The target is a VapB family antitoxin from a type II toxin-antitoxin system.

Target sequence: MRTTIVLDDELLEKAQALTHVQKKSALVKEALKALIERESAKRLASLGGSEPQLDAIPHRQAGD

Starting nanobody, numbered sequentially: QVQLVETGGGLVQAGGSLRLSCAASGSTSGILAVGWFRQAPGKEREFVATITSVRGRTYYADSVKGRFTISRDNGKNMVYLQMHSLKPEDTAIYYCAALAPDPDERGSVKAYWGQGTQVTVSS

Predicted starting complex, target first:
């Protein structure tokens, strides 16, 4: 998919400095991979009852 | 759709070792993470370990850290749980689960579960 997006300059500069990845498209690709990895691990772990995260307002999604 | 089959359960003495296997079939290319869970009678299902598909990062419950190791083969259709220093408290049905795209709802993910394999640790 080809698209045009506006990137936050400050976030971009910080990401470039930390990763040493200069090309914006490569940086966005790596950012999406990192997001997927984090959210996949978090989502899967949440399916266990041994570490329930009960908020002050408890909400539970059905269908797992 | 993803199907998961666990194998390798059995009876083992305390202090012993066991290796569980999770074989994935079906639409496996979309799997985002695979994990192991366990459930003892009368208790809630407990997270044990997970491994991510993209970078192979591993995460463990505190109760198993240092004793259990999750890994995968190069084909990414097999995930293993190597268990060492087993305790009677580890007795449970162990389930493999995979997180993958939901074929019925674009942009959503779904958990797929195996049928489980029994691990019994005797004293």
């Amino acid at each position: 998919m080809r698209t045009t997006i506006v990137l936050d300059d400050e976030l971009l500069e910080k990401a470039q400095a930390l990763t040493h990845v200069q090309k914006k498209s490569a940086l966005v690709k790596e950012a999406l991979k990192a997001l997927i990895e984090r959210e996949s691990a978090k989502r899967l772990a949440s399916l266990g009852g041994s570490e329930p995260q009960l908020d002050a307002i408890p909400h539970r999604q059905a269908g797992d | 759709q993803v199907q998961l089959v666990e194998t390798g359960g059995g009876l083992v003495q305390a202090g012993g070792s066991l290796r569980l296997s999770c074989a994935a079939s079906g639409s496996t290319s979309g799997i985002l993470a695979v994990g192991w869970f366990r459930q003892a009678p009368g208790k809630e299902r407990e997270f044990v370990a997970t491994i991510t598909s993209v970078r192979g990062r591993t995460y463990y419950a505190d109760s198993v850290k240092g004793r259990f190791t999750i890994s995968r083969d190069n084909g990414k259709n097999m995930v293993y749980l190597q268990m060492h220093s087993l305790k009677p408290e580890d007795t449970a049905i162990y389930y493999c689960a995979a997180l993958a795209p939901d074929p019925d709802e674009r942009g959503s993910v779904k958990a797929y579960w195996g049928q489980g394999t029994q691990v019994t640790v005797s004293s």

All structures and effects on binding described here come from computation rather than measurement.

## Variant 1: R57F, Y59R, L99G

R57F and Y59R in CDR2, with L99G in CDR3, are predicted to be tolerated. Positions 59 and 99 give up their packing on target Ala41, Ser40 and Arg43, and Phe57 finds no steady partner. The binder shifts and settles its Leu32 against target Ile36 and Ser40, which may compensate. The starting design remains the parent sequence.

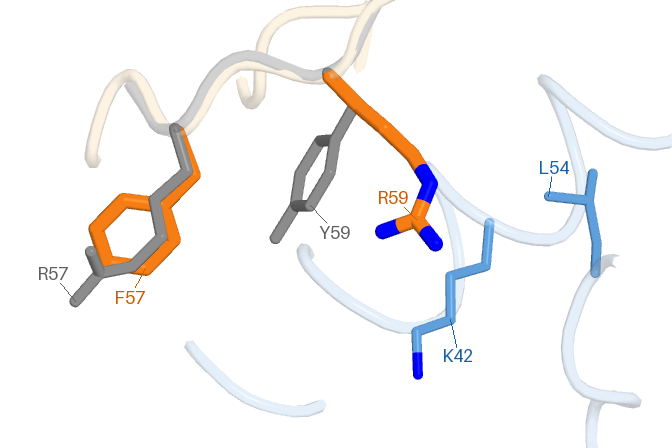
Y59R and R57F near target Lys42 and Leu54, with the old binder overlaid on the new pose (old side chains gray, new ones orange, target residues blue). Each close-up shows one of several predicted models, with close polar atoms joined by dashes; the description keeps to bonds found in a majority of the models.

## Variant 2: A33K

With A33K in CDR1, predicted affinity decreases sharply. Binder Ala33 rests against target Ser40, whereas the lysine variant cannot be placed reliably. A long, charged side chain probably lacks room so close to the helix.

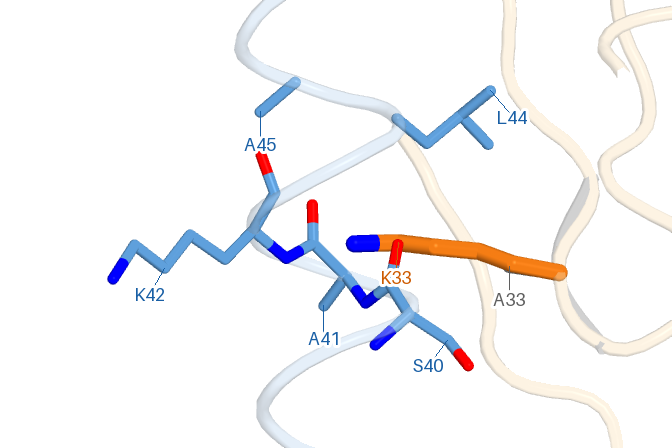
A33K, overlaid on the earlier pose, near target Ser40, Ala41 and Leu44.

## Variant 3: T50I, Y59R, V109I

T50I and Y59R in CDR2, with V109I in CDR3, leave predicted affinity about unchanged. Ile50 packs against target Ala41, Leu44 and Ala45, and Ile109 against Arg43, but Arg59 only grazes the Ala41 that tyrosine covered. Gains and losses may cancel in the shifted pose, and the parent sequence stays.

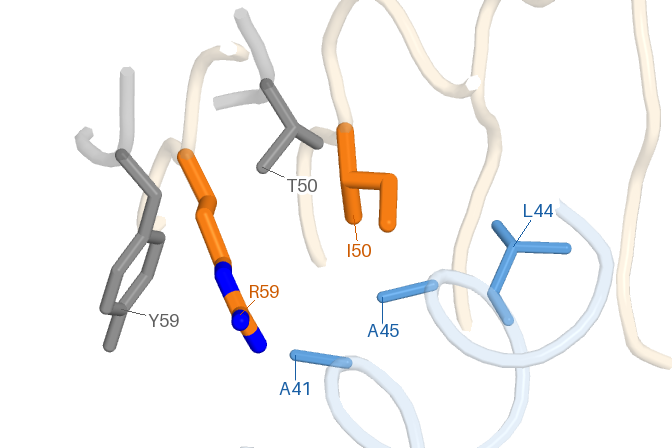
Y59R and T50I beside target Ala41, Leu44 and Ala45.

## Variant 4: V54I

The CDR2 variant V54I is predicted to bind more tightly. Valine packs only against target Lys33, while isoleucine also reaches Ile36 and Glu37, and its backbone hydrogen-bonds to Glu37. The extra carbon seems to seat the loop better along the helix. V54I enters the parent sequence.

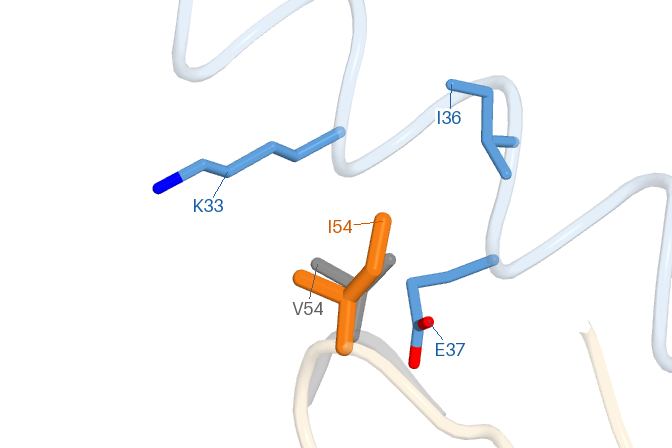
V54I with target Lys33, Ile36 and Glu37, the old binder overlaid on the new pose.

## Variant 5: I54K

I54K, at the same position, comes out behind in the prediction. Lysine loses the packing and backbone hydrogen bond of isoleucine and merely brushes target Glu37, despite their opposite charges. Branched, nonpolar bulk appears to suit this spot better, and Ile54 stays.

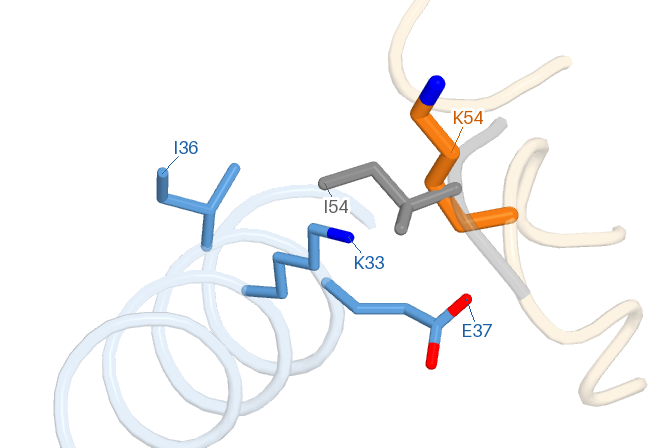
I54K beside target Lys33, Ile36 and Glu37.

## Variant 6: T50R, I51V, L99N

Combining T50R, I51V and L99N is predicted to be very damaging. In the parent sequence, Thr50 lies at the edge of target Leu44, Ile51 has no steady contact, and Leu99 leans on Ser40 and Arg43. No credible complex emerges, perhaps because arginine and asparagine bring polar groups to a partly nonpolar patch.

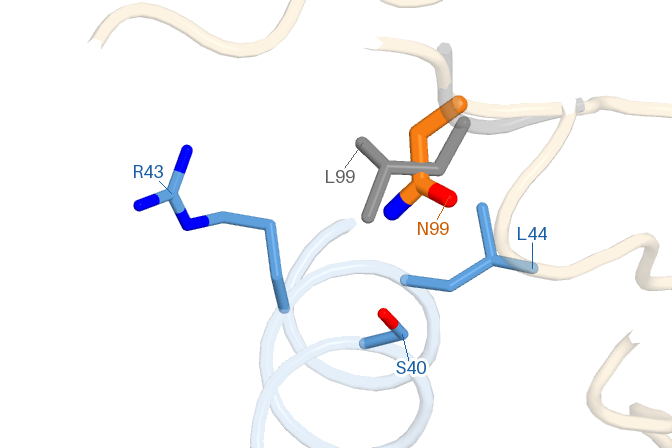
L99N, overlaid on the earlier pose, near target Ser40, Arg43 and Leu44.

## Variant 7: G35V, Y59F, L99K

The variant with G35V, Y59F and L99K is predicted to bind far more weakly, and its placement is uncertain. Valine may crowd target Leu44, which Gly35 of CDR1 just touches, while Lys99 could repel target Arg43. Phe59 also drops a hydroxyl from the ring lying on target Ala41. These effects cannot be separated.

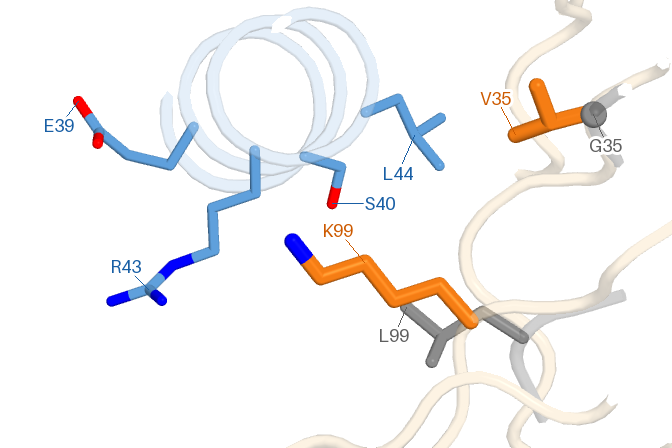
L99K and G35V near target Ser40, Arg43 and Leu44.

## Variant 8: L32F, R55N, L99V

Predicted affinity decreases greatly with L32F, R55N and L99V. The parent's Arg55, in CDR2, forms a salt bridge with target Glu30 and lies along Ala34 and Glu37. Asparagine may be too short to do this work, but the two leucines near target Ser40 also change size, and there is no dependable model to assign blame.

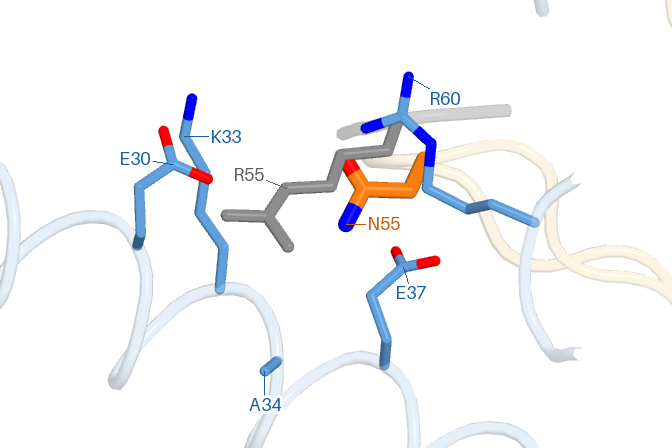
R55N near target Glu30, Lys33, Ala34 and Glu37.

## Variant 9: G35A, G56N, Y59D

Together, G35A, G56N and Y59D are predicted to be damaging. The binder moves, so that its Ala35 and Leu99 pack against target Leu44 while its framework Phe37 loses that contact. Asp59 leaves target Ala41, and position 56 still only skims Glu37. The lost aromatic packing plausibly outweighs the gains.

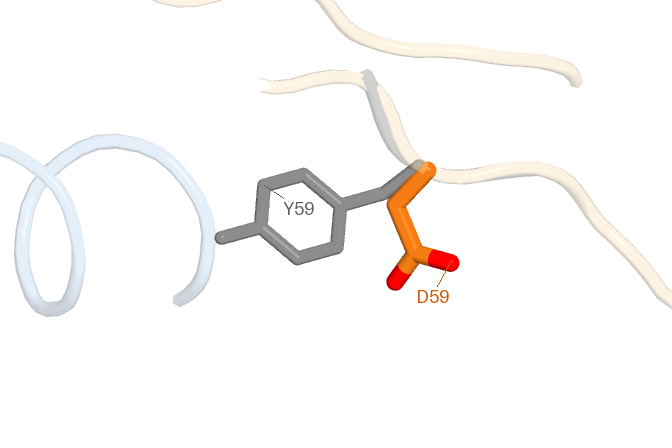
Y59D, with the old binder overlaid on the new pose and no target residue close enough to draw.

## Variant 10: L32T

L32T in CDR1 comes out level in the prediction. Where leucine made only glancing contacts, threonine packs against target Ile36 and hydrogen-bonds to Ser40. However, the pose shifts and framework Arg45 loses its backbone hydrogen bond to target Gly49, possibly offsetting the gain. The parent sequence is unchanged.

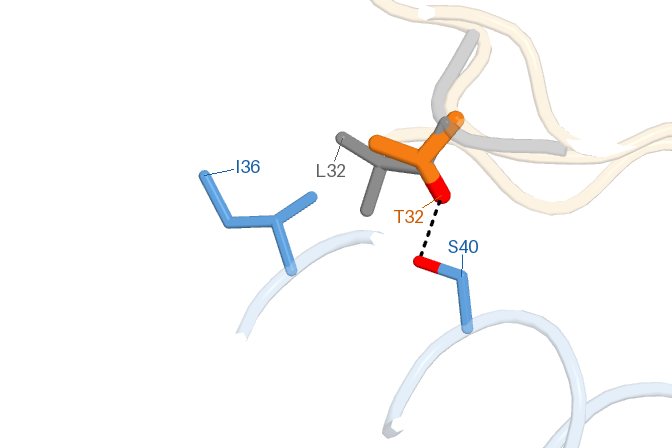
L32T beside target Ile36 and Ser40.

## Variant 11: T58N

T58N in CDR2 is predicted to be tolerated. Neither threonine nor asparagine keeps a steady contact with the target, which probably explains the indifference. The replacement is not carried forward.

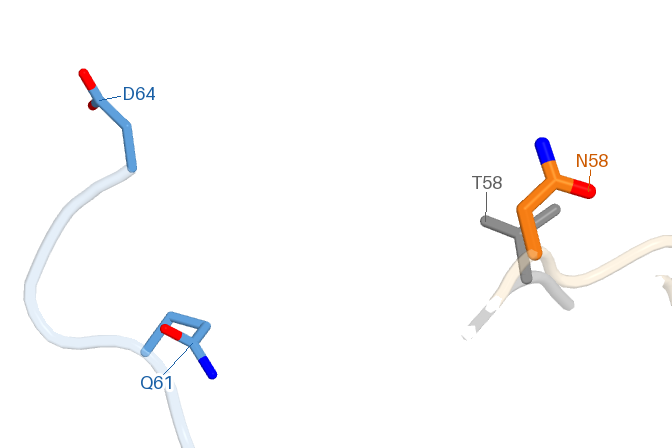
T58N with target Gln61 and Asp64.

## Variant 12: T52K

T52K in CDR2 comes out far behind in the prediction. Binder Thr52 both packs against and hydrogen-bonds to target Glu37, and with lysine no trustworthy pose is found. A short hydroxyl side chain apparently fits where a long one cannot, even with a complementary charge.

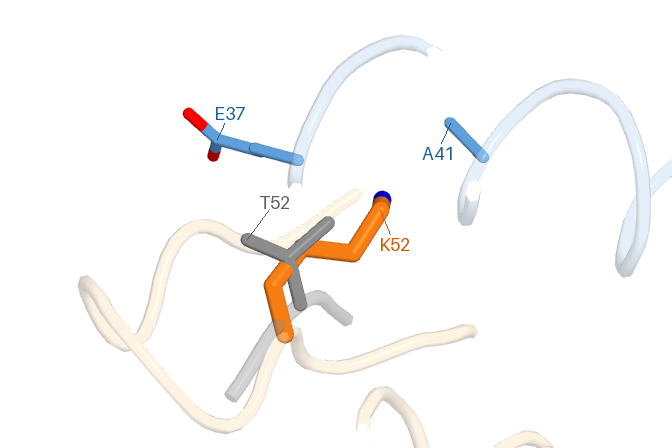
T52K near target Glu37 and Ala41.

## Variant 13: R55Y

With R55Y, predicted affinity increases. Tyrosine trades the salt bridge to target Glu30 for a hydrogen bond and packs against Lys33 instead of Ala34, keeping both the packing and the backbone hydrogen bond at Glu37. Its ring may offer a broad surface to the lysine and glutamate side chains while its hydroxyl still reaches Glu30. R55Y joins V54I in the parent sequence.

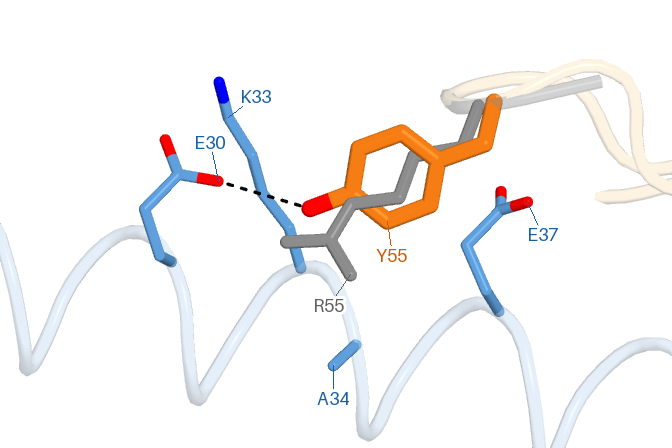
R55Y among target Glu30, Lys33, Ala34 and Glu37.

## Variant 14: G35F, S53N, Y59W

The set G35F, S53N and Y59W is predicted to be severely damaging and yields no convincing complex. All three replacements add bulk, near target Leu44, Glu37 and Ala41 respectively. Crowding at binder position 35 would fit the earlier valine and alanine results, though no variant isolates it.

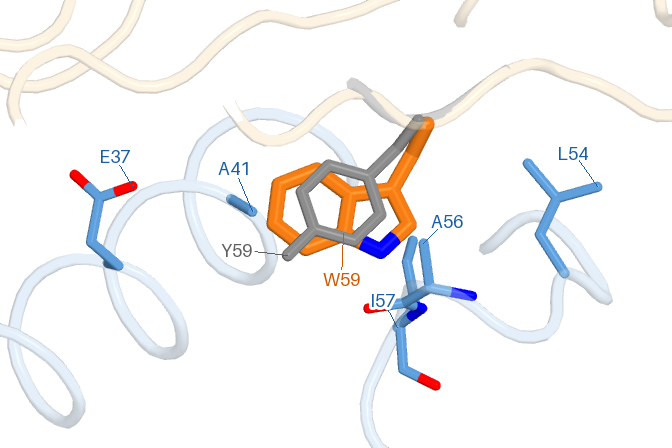
Y59W, overlaid on the earlier pose, near target Glu37, Ala41 and Leu54.

## Variant 15: L32F, G35E, R57Y

A binder carrying L32F, G35E and R57Y is predicted to bind much more weakly. The original residues touch the target only lightly, and the variant has no reliable pose, so the contacts explain little. Glutamate may put an unwelcome charge beside target Leu44, or phenylalanine may crowd Ile36 and Ser40.

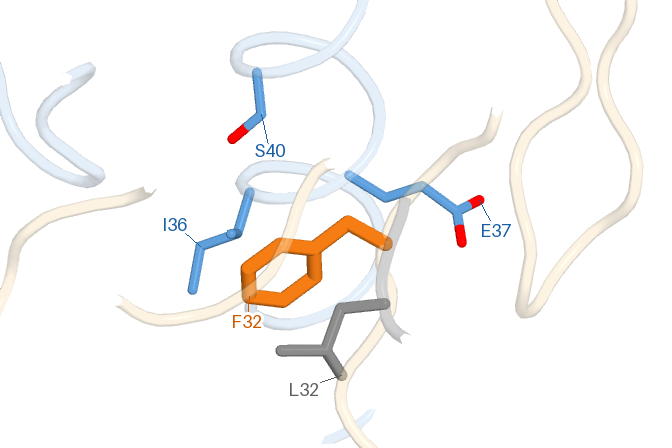
L32F near target Ile36, Glu37 and Ser40.

## Variant 16: L32T, T50S, V109M

The combination of L32T, T50S and V109M is predicted to be advantageous. Thr32 again engages target Ile36 and Ser40, Ser50 grazes Leu44, and Met109 turns a marginal contact with Arg43 into a backbone hydrogen bond. Binder Ala33 gains packing on target Leu44, while Ile54 lets go of Ile36. Since L32T alone was neutral in an earlier parent sequence, the gain cannot be credited to any one replacement. All three are kept.

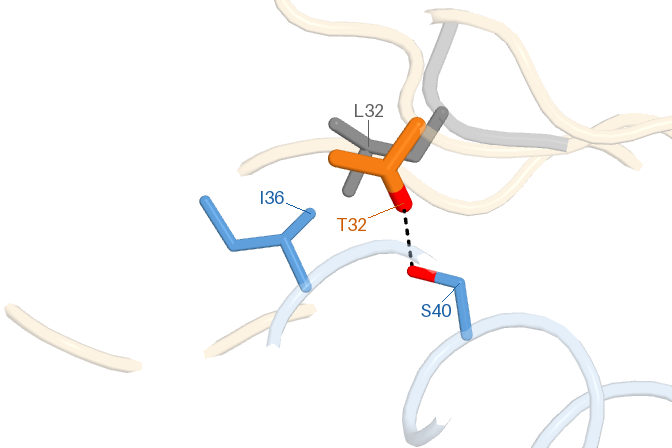
L32T with target Ile36 and Ser40.

## What the predictions favor

Variant 16 is the best design, carrying L32T, T50S, V54I, R55Y and V109M. It is predicted to bind far more tightly than the starting nanobody, with moderate confidence in the modelled interface.

Final sequence: QVQLVETGGGLVQAGGSLRLSCAASGSTSGITAVGWFRQAPGKEREFVASITSIYGRTYYADSVKGRFTISRDNGKNMVYLQMHSLKPEDTAIYYCAALAPDPDERGSMKAYWGQGTQVTVSS

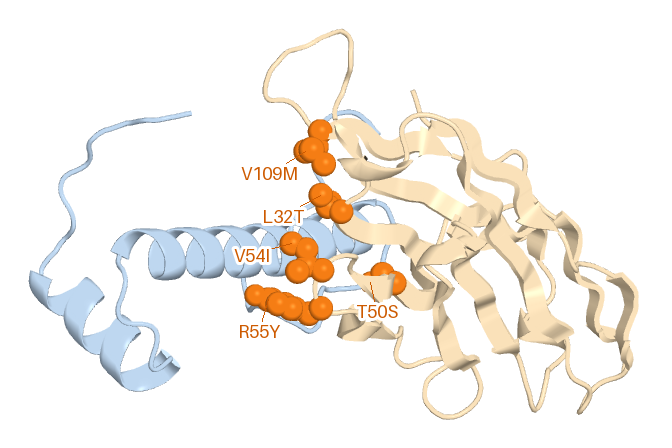
The final complex, with the target pale blue, the binder pale orange and side chains that differ from the start as orange spheres.

The predictions favor a binder that follows the target's helical surface from Glu30 to Leu47. At one end, CDR2 grips target Glu37 through Thr52 and the backbone of residues 53 to 55. This loop does best with a short hydroxyl side chain at 52, a branched hydrophobe at 54 and a hydrogen-bonding aromatic at 55.

Midway, compact Thr32 suits target Ile36 and Ser40, and the ring of Tyr59 covers Ala41, although arginine is tolerated there in combinations. Farther along, binder Ala33, Phe37, Phe47, Leu99 and Trp113 supply nonpolar packing around target Leu44, Ala45 and Leu47, and binder Arg45 hydrogen-bonds to the Leu47 backbone.

The predictions argue against lysine at binder positions 33, 52 and 54, even where a target glutamate lies nearby. More tentatively, since the evidence comes only from combined replacements, they favor keeping Gly35 and avoiding phenylalanine at 32, arginine at 50 and polar side chains at 99.